The site on this LytTR family transcriptional regulator presents a binder with mixed chemistry. Its strands and loops expose backbone groups that need hydrogen-bond partners, while nonpolar side chains lie among charged ones that are costly to strip of water. The binder that must reconcile these demands is a nanobody. All structures and effects described here come from structure prediction, and no binding has been measured.

The target sequence is: METIELRGTKSRRRVEIRFIEYCVSDGNYTYVYLKGEQPVLMAKTLLRFAEQLPNFIRIHKGTLVNPAHIIGHRSQKGNVLVCLSGDRALLVSRRRATGFRQQLFGQTN

The starting nanobody is: DVQLVESGGGLVNPGGSLRLSCAASGRFYGNYIVGWFRQAPGKEREFVVAIKYLGGTKDAVSLEGRFTISRDNAKNTVYLQINSLRPEDTAVYYCASRLPGGDDDVDEADEYDYWGQGTLVTVSS

Here is the predicted structure of the unmutated complex.
């Protein structure tokens, strides 16, 4: 049971990594989306946070996804989308779409 | 695909208010970011306000808080409340949507994948 500390501007919290669904950059901050909870705003860049989450996949310049929460993928208007539970989707940037399957399969090997 | 349809535009007096709607249909996921942009004749398109999935809102500083965005996910509709209207607010107002890819660029029009046809707001002089 791996945990990680999420540091906001005035609070700290340890969470299990398996509950992190995805992360979105916001300038020098990162929104961390947790299963069944409101997101946590961290005072850490997405790049810095990604170093602590080596199994997560960077699908967009500002998006890091936990592959354990991917329930499917699809095309829409020429874009590749990663689908999550709760009627949510994340855009795979066109630059990263070509290597998306390689990253996913490589990580499962 | 996603279709976005704006409504609620019209002619109003200075100091008045309008509420614009942006109705989404098709494959519109609940975590889409929605932004409002506007374009006056002969001007470049400019950012007005955006609403993020669970992450709050961002508005253009130059509009001095006169524009308030809200979201009704049950109806797949986003609203733009415009208060204290001025003649310089005359423009075609567009709603646009995108999936999250970084919340630090929600004011960048070229990051939005879907656009409505626009609704005209005219403020009499």
């Amino acid at each position: 049971m791996e945990t990680i500390e999420l540091r906001g501007t005035k609070s700290r919290r340890r969470v299990e990594i398996r509950f992190i669904e995805y992360c979105v950059s916001d300038g020098n901050y990162t929104y961390v989306y947790l299963k069944g909870e409101q997101p946590v705003l961290m005072a850490k860049t997405l790049l810095r946070f990604a170093e602590q989450l080596p199994n997560f996949i960077r699908i967009h310049k500002g998006t890091l996804v936990n592959p354990a929460h991917i329930i499917g993928h699809r095309s829409q208007k020429g874009n590749v989308l990663v689908c999550l539970s709760g009627d949510r989707a994340l855009l795979v940037s066109r630059r990263r779409a070509t290597g998306f399957r390689q990253q996913l399969f490589g990580q499962t090997n | 695909d996603v279709q976005l349809v704006e409504s609620g535009g019209g002619l109003v007096n200075p100091g008045g208010s309008l509420r614009l709607s942006c109705a989404a249909s098709g494959r519109f996921y609940g975590n889409y970011i929605v932004g409002w942009f506007r374009q006056a004749p002969g001007k470049e398109r400019e950012f007005v306000v955006a609403i993020k999935y669970l992450g709050g809102t961002k508005d253009a500083v130059s509009l001095e808080g006169r524009f308030t965005i809200s979201r009704d996910n049950a109806k797949n509709t986003v609203y733009l409340q415009i208060n204290s209207l001025r003649p310089e607010d005359t423009a075609v107002y567009y709603c646009a949507s995108r999936l999250p890819g970084g919340d630090d660029d929600v004011d960048e029009a070229d990051e939005y994948d879907y656009w409505g046809q626009g609704t005209l707001v005219t403020v009499s002089s």

Residues are numbered sequentially along each chain, not by an antibody scheme. Of the nanobody's binding loops, CDR1 lies along target R74, Q76 and D87 to A89, while CDR2 meets target D26, Y31, Y33, P39 and R88. CDR3 reaches from target V24 to G27, past H60, to L81, L91 and K77. Each round mutates the best design so far, the incumbent, and only an improvement is carried forward.

Round 1 makes G101P in CDR3, where the glycine backbone hydrogen-bonds to target H60 and G62. The mutation is predicted to weaken binding. Proline rests against both residues without those bonds, and the neighbouring binder D103 loses its backbone bond to target S25. Proline lacks an amide hydrogen and restricts the main chain, which probably disturbs a loop that binds through its backbone.

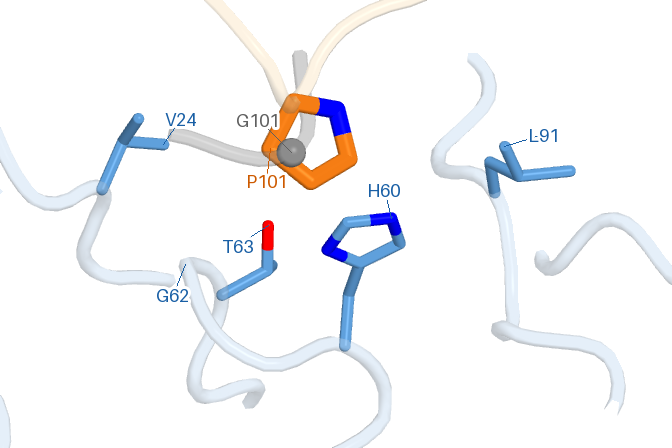
G101P, with the old residue in gray, the new one in orange, and target residues including H60 and G62 in blue. Each close-up shows one of several predicted models, with close polar atoms joined by dashes; the description keeps to bonds found in a majority of the models.

Round 2 tries R27Q+D104N. Binder R27 sits near the like charge of target R74, and D104 lies against target D26 and G27. Predicted binding is essentially unchanged, so the incumbent stays. Q27 hydrogen-bonds to target Q76, and N104 to target S25 and the G27 backbone. These bonds may do little more than replace bonds to water.

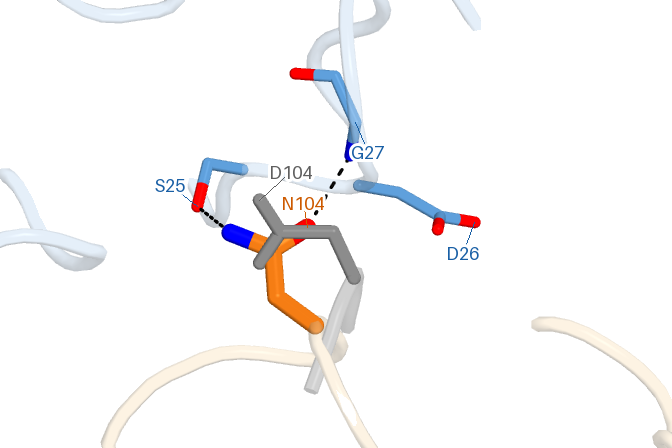
D104N beside target S25, D26 and G27.

Round 3 introduces L99M in CDR3, at a leucine that contacts target L81, A89 and L91. Predicted affinity decreases sharply, and the nanobody can no longer be placed reliably. This nonpolar patch may prefer the compact, branched shape of leucine to a longer, more flexible chain.

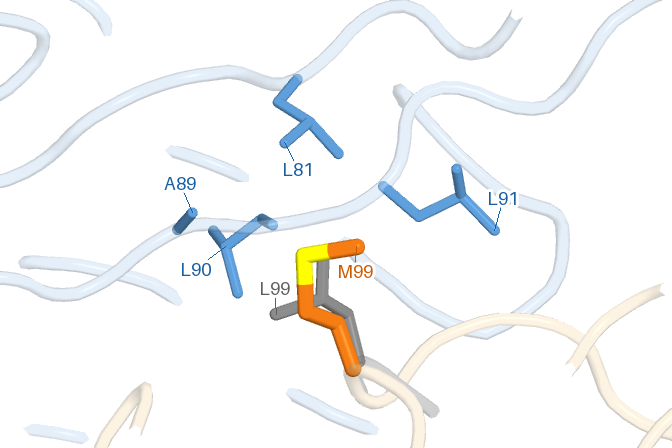
L99M among target L81, A89, L90 and L91.

Round 4 combines D104G+Y114F in CDR3. The aspartate touches target D26 and G27, and the tyrosine touches target K77. The modelled interface deteriorates badly, leaving no dependable arrangement to inspect. Glycine could loosen the loop, but this pair alone cannot separate that effect from loss of the tyrosine hydroxyl.

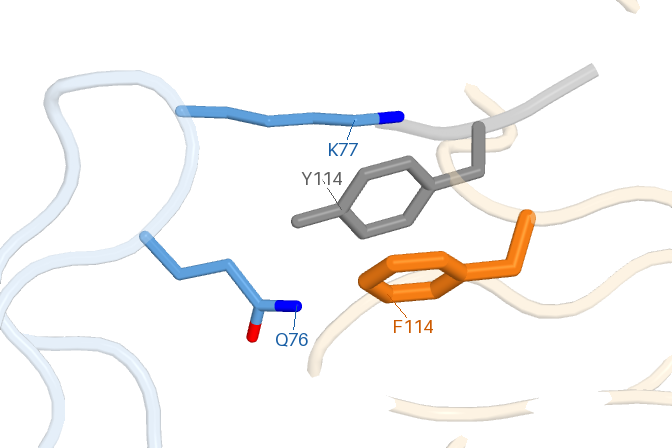
Y114F next to target Q76 and K77.

Round 5 makes G30K in CDR1, where glycine shares a backbone hydrogen bond with target D87. Predicted affinity increases greatly, and the variant becomes the incumbent. K30 keeps the bond and adds contact with D87. No salt bridge appears, so the gain may come from the added contact or from replacing a flexible glycine with a residue that steadies the loop.

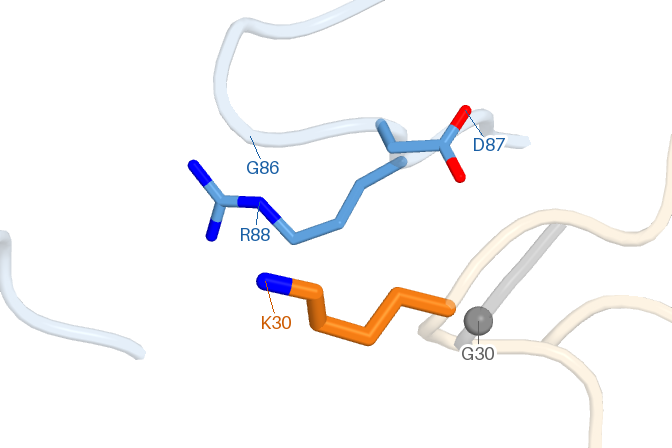
G30K alongside target G86, D87 and R88.

Round 6 tests Y29M+G101I. Binder Y29, in CDR1, hydrogen-bonds to target R74 and lies over D87, R88 and A89, while the G101 backbone bonds to target H60. Predicted binding is greatly reduced, and the placement becomes uncertain. Loss of the phenolic ring, crowding by a β-branched isoleucine, or both could be responsible.

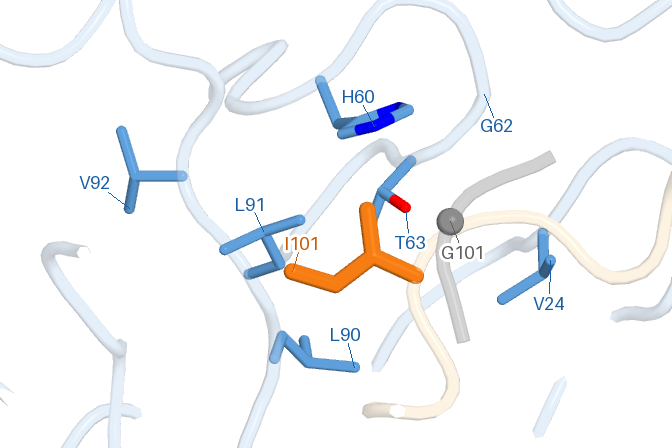
G101I laid onto the earlier design's pose, near target H60, G62, T63 and L91.

Round 7 brings K30L+G101H. The lysine touches target D87 and bonds to its backbone, and the glycine bonds to target H60. Together the mutations are predicted to strengthen binding, and both enter the incumbent. L30 preserves the backbone bond, so that bond needs no positive charge. H101 lies against target H60 and L91 while its backbone bonds to H60, G62 and T63. These contacts offer a plausible explanation, although neither mutation is tested alone.

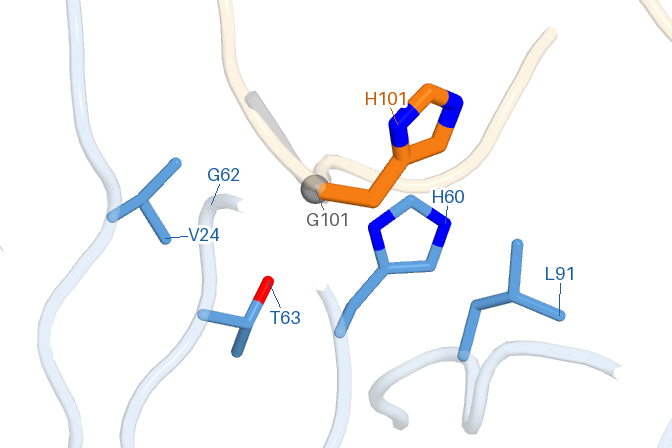
G101H with target V24, H60, G62, T63 and L91.

Round 8 pairs Y29K+D113L. The tyrosine bonds to target R74 and covers D87 to A89, and the backbone of CDR3 residue D113 bonds to target K77. Predicted affinity decreases steeply, with no well-defined complex. A lysine at 29 would remove the ring and bring positive charge near target R74 and R88, though D113L may also contribute.

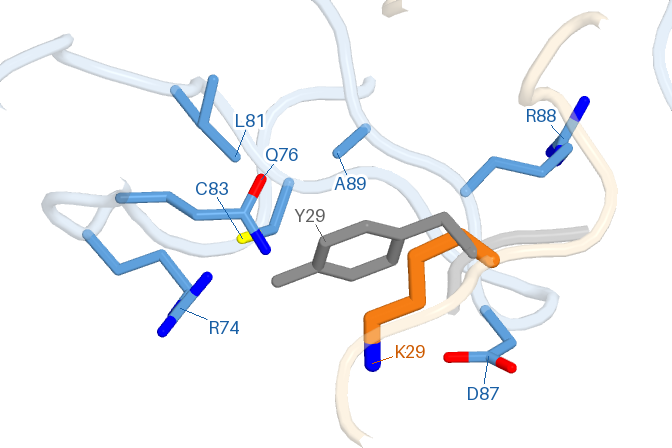
Y29K superimposed on the earlier design's pose, with target R74, D87, R88 and A89.

Round 9 takes D113L alone, changing the residue whose backbone bonds to target K77. Predicted binding is reduced. L113 retains that bond, but binder P100 loses contact with target V24. The aspartate may help shape CDR3 or complement the nearby lysine. Because this loss is smaller than the pair's, Y29K probably adds damage of its own.

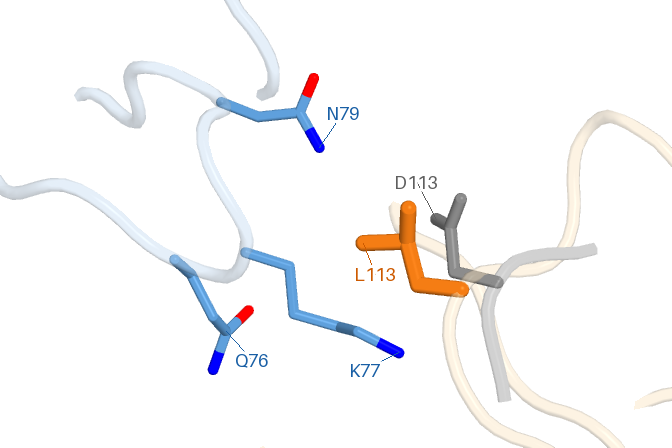
D113L near target Q76, K77 and N79.

Round 10 makes P100R, replacing the CDR3 proline that rests on target V24. The mutation is predicted to weaken binding severely, and no trustworthy binding geometry emerges. A long, charged side chain probably suits this nonpolar contact poorly, and the loop also loses the constraint of the proline ring.

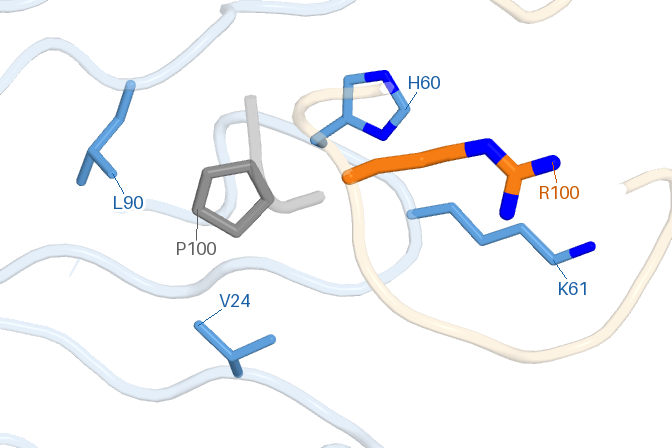
P100R with target V24, H60, K61 and L90.

Round 11 examines Y114F by itself, at a tyrosine that now contacts target Q76 and K77. Predicted affinity stays about level, and tyrosine is retained. Phenylalanine touches the same residues, suggesting that the hydroxyl is dispensable. This points to D104G as the likelier cause in round 4, although the incumbent has since changed.

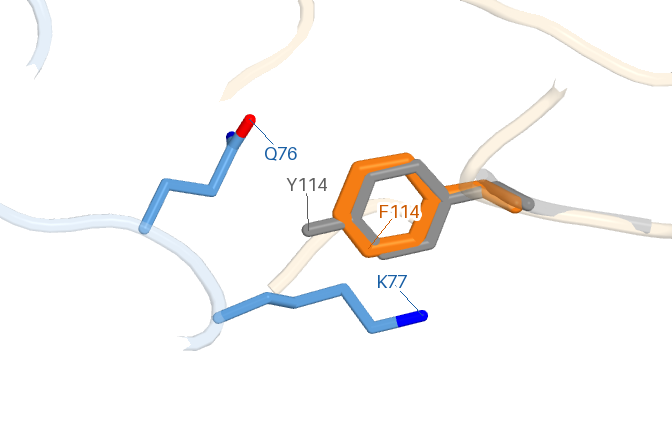
Y114F beside target Q76 and K77.

Round 12 applies Y29F+H101G. Y29 bonds to target R74 and covers D87 to A89, while H101 contacts target H60 and L91 and makes backbone bonds around G62. The modelled interface deteriorates markedly. F29 keeps the ring contacts and touches L81 and R74, but lacks the hydrogen bond, and G101 retains only its bond to H60. Either loss could matter, and their shares cannot be separated.

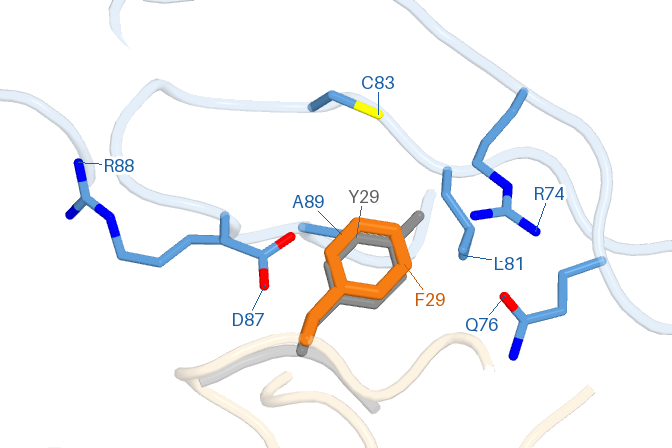
Y29F among target R74, L81, D87, R88 and A89.

Round 13 tries Y114V, at the ring lying against target Q76 and K77. Predicted affinity decreases. Valine only grazes K77, and binder D113 loses its backbone bond to that residue. Since phenylalanine is tolerated, the position appears to need the reach and broad face of an aromatic ring.

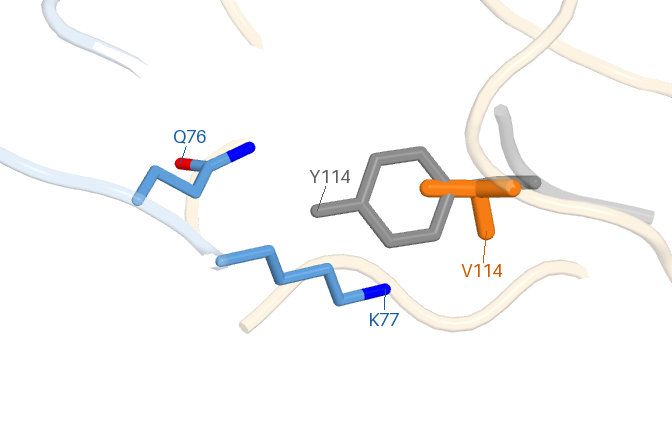
Y114V next to target Q76 and K77.

Round 14 makes Y29S, at the tyrosine that spans target R74 and D87 to A89. Predicted binding is much reduced. Serine still hydrogen-bonds to R74 and touches R88, but the contacts with D87 and A89 are gone. A hydroxyl alone thus seems insufficient without the surface that the ring covers.

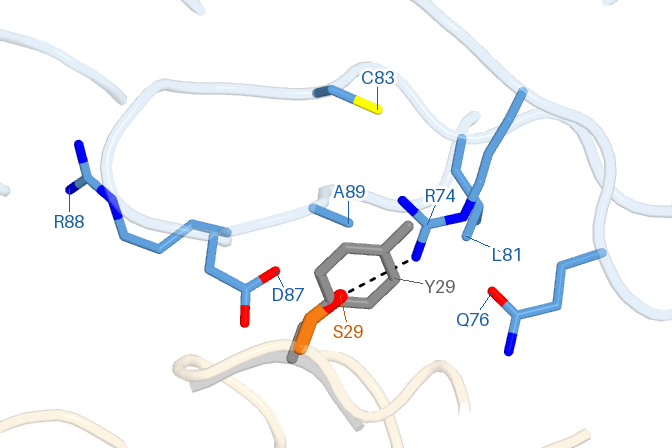
Y29S with target R74, D87, R88 and A89.

Round 15 introduces N31G in CDR1, where asparagine leans on target R88 and hydrogen-bonds to the A89 backbone. The mutation is predicted to weaken binding greatly, and the complex becomes ill-defined. Glycine removes a polar side chain and adds flexibility, either of which could release the loop from this strand.

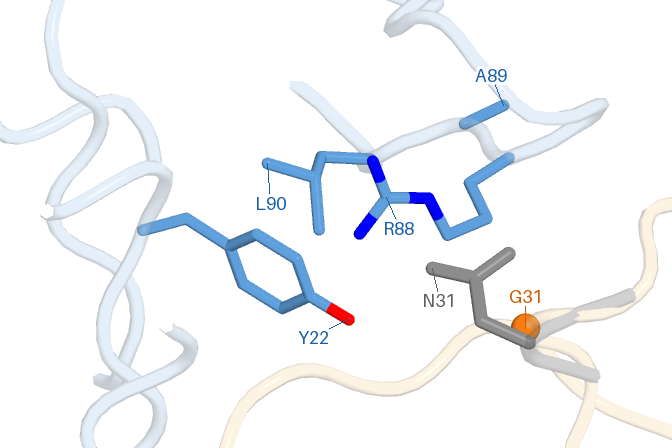
N31G laid onto the earlier design's pose, beside target Y22, R88, A89 and L90.

Round 16 tests L54F+G102S. In CDR2, L54 contacts target Y33 and P39, while G102 in CDR3 only brushes target V24, S25, G62 and T63. Predicted affinity decreases sharply, with no reliable placement. The phenyl ring may be too bulky, or position 102 may lack room for a side chain.

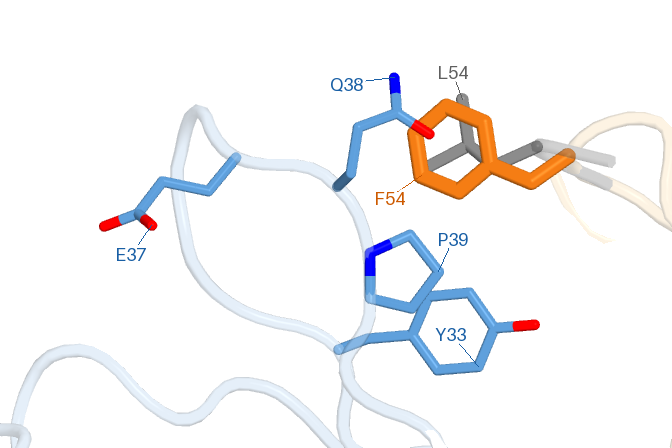
L54F overlaid on the earlier design's pose, near target Y33, Q38 and P39.

Round 17 combines G56F+G102L. G56 in CDR2 has no consistent target contact, and G102 skims target V24, S25, G62 and T63. The modelled interface deteriorates severely and again has no settled geometry. The shared loss of G102 in these two rounds suggests a need for glycine's small size or backbone freedom, but neither round isolates it.

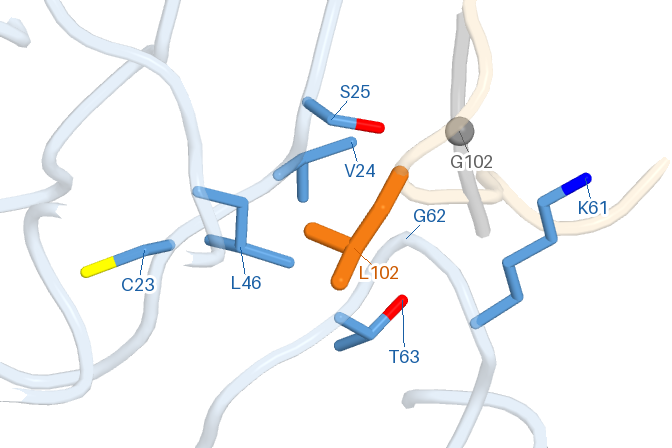
G102L placed on the earlier design's pose, among target V24, S25, G62 and T63.

Round 18 applies N31W+D104Y. Binder N31 engages target R88 and the A89 backbone, and D104 touches target D26 and G27. Predicted binding is greatly reduced, and the model is too uncertain to show new contacts. Large rings may not fit where short polar side chains sit, though either mutation could account for the result.

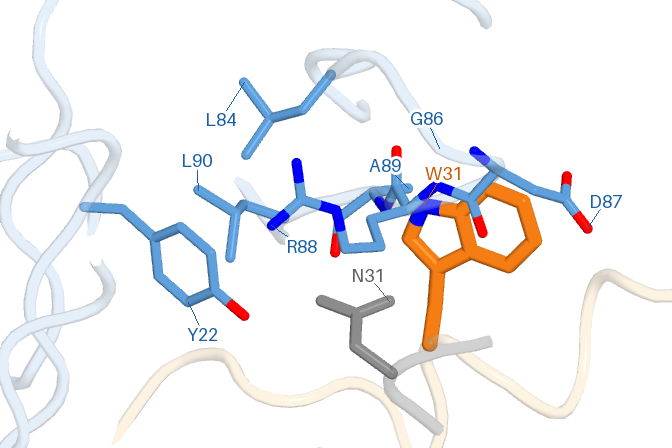
N31W laid onto the earlier design's pose, with target Y22, R88 and A89.

Round 19 makes D103M in CDR3, where aspartate bonds backbone to backbone with target S25 and lies against D26. Predicted binding is improved, and the variant becomes the incumbent. M103 keeps both interactions and adds contact with target V24 and Y31, although binder P100 loses its contact with V24. Methionine probably helps by covering nonpolar surface and removing a negative charge beside D26.

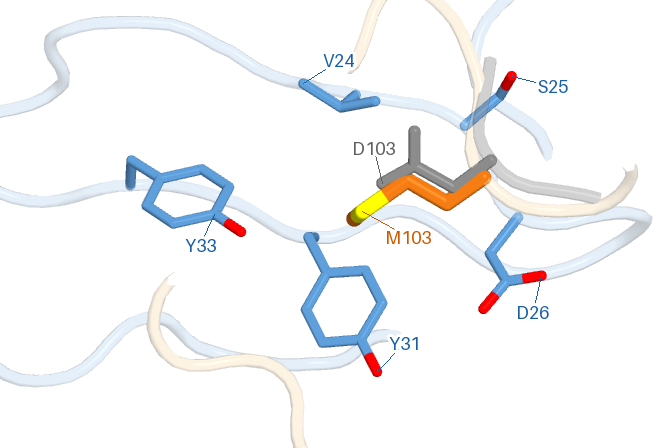
D103M beside target V24, S25, D26, Y31 and Y33.

The best design overall carries G30L+G101H+D103M. Its interface is confidently modelled, and its predicted binding is greatly improved over the start.

Its sequence is: DVQLVESGGGLVNPGGSLRLSCAASGRFYLNYIVGWFRQAPGKEREFVVAIKYLGGTKDAVSLEGRFTISRDNAKNTVYLQINSLRPEDTAVYYCASRLPHGMDDVDEADEYDYWGQGTLVTVSS

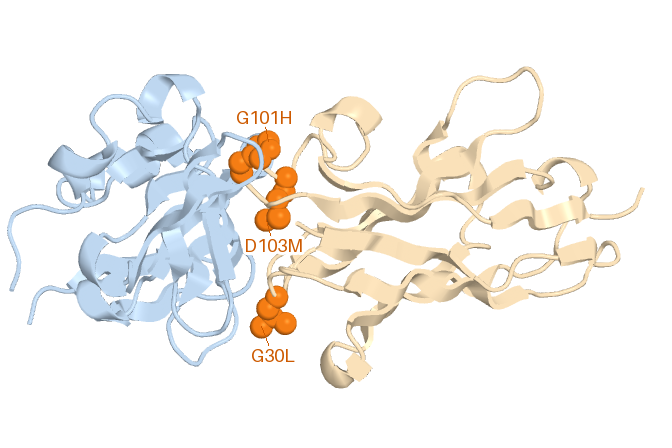
The whole final complex, with the target in pale blue, the binder in pale orange, and side chains that differ from the start as orange spheres.

Against this target, the predictions favor a binder that preserves backbone hydrogen bonds to target S25, G62 and D87 and adds fitted side chains around them. In CDR1 they favor tyrosine at 29, whose ring covers target D87 to A89 while it bonds to R74, and asparagine at 31 against the A89 backbone. Position 30 does better with lysine than glycine, and leucine serves in combination with H101. CDR2 retains K52 in a salt bridge with target D26, Y53 against Y33 and R88, and L54 against P39, though none is tested alone.

In CDR3 the predictions favor leucine at 99 on the patch around target L81, proline at 100, histidine at 101 (tested only alongside other changes), nonpolar methionine at 103, aspartate at 113 and an aromatic ring at 114. They disfavor shrinking binder residues 29, 31 or 114, and placing methionine at 99, arginine at 100, proline at 101 or leucine at 113. Less certainly, since the evidence comes from pairs, they argue against a side chain at 102 and against glycine or a large ring at 104. Extra hydrogen bonds do not by themselves ensure higher predicted affinity.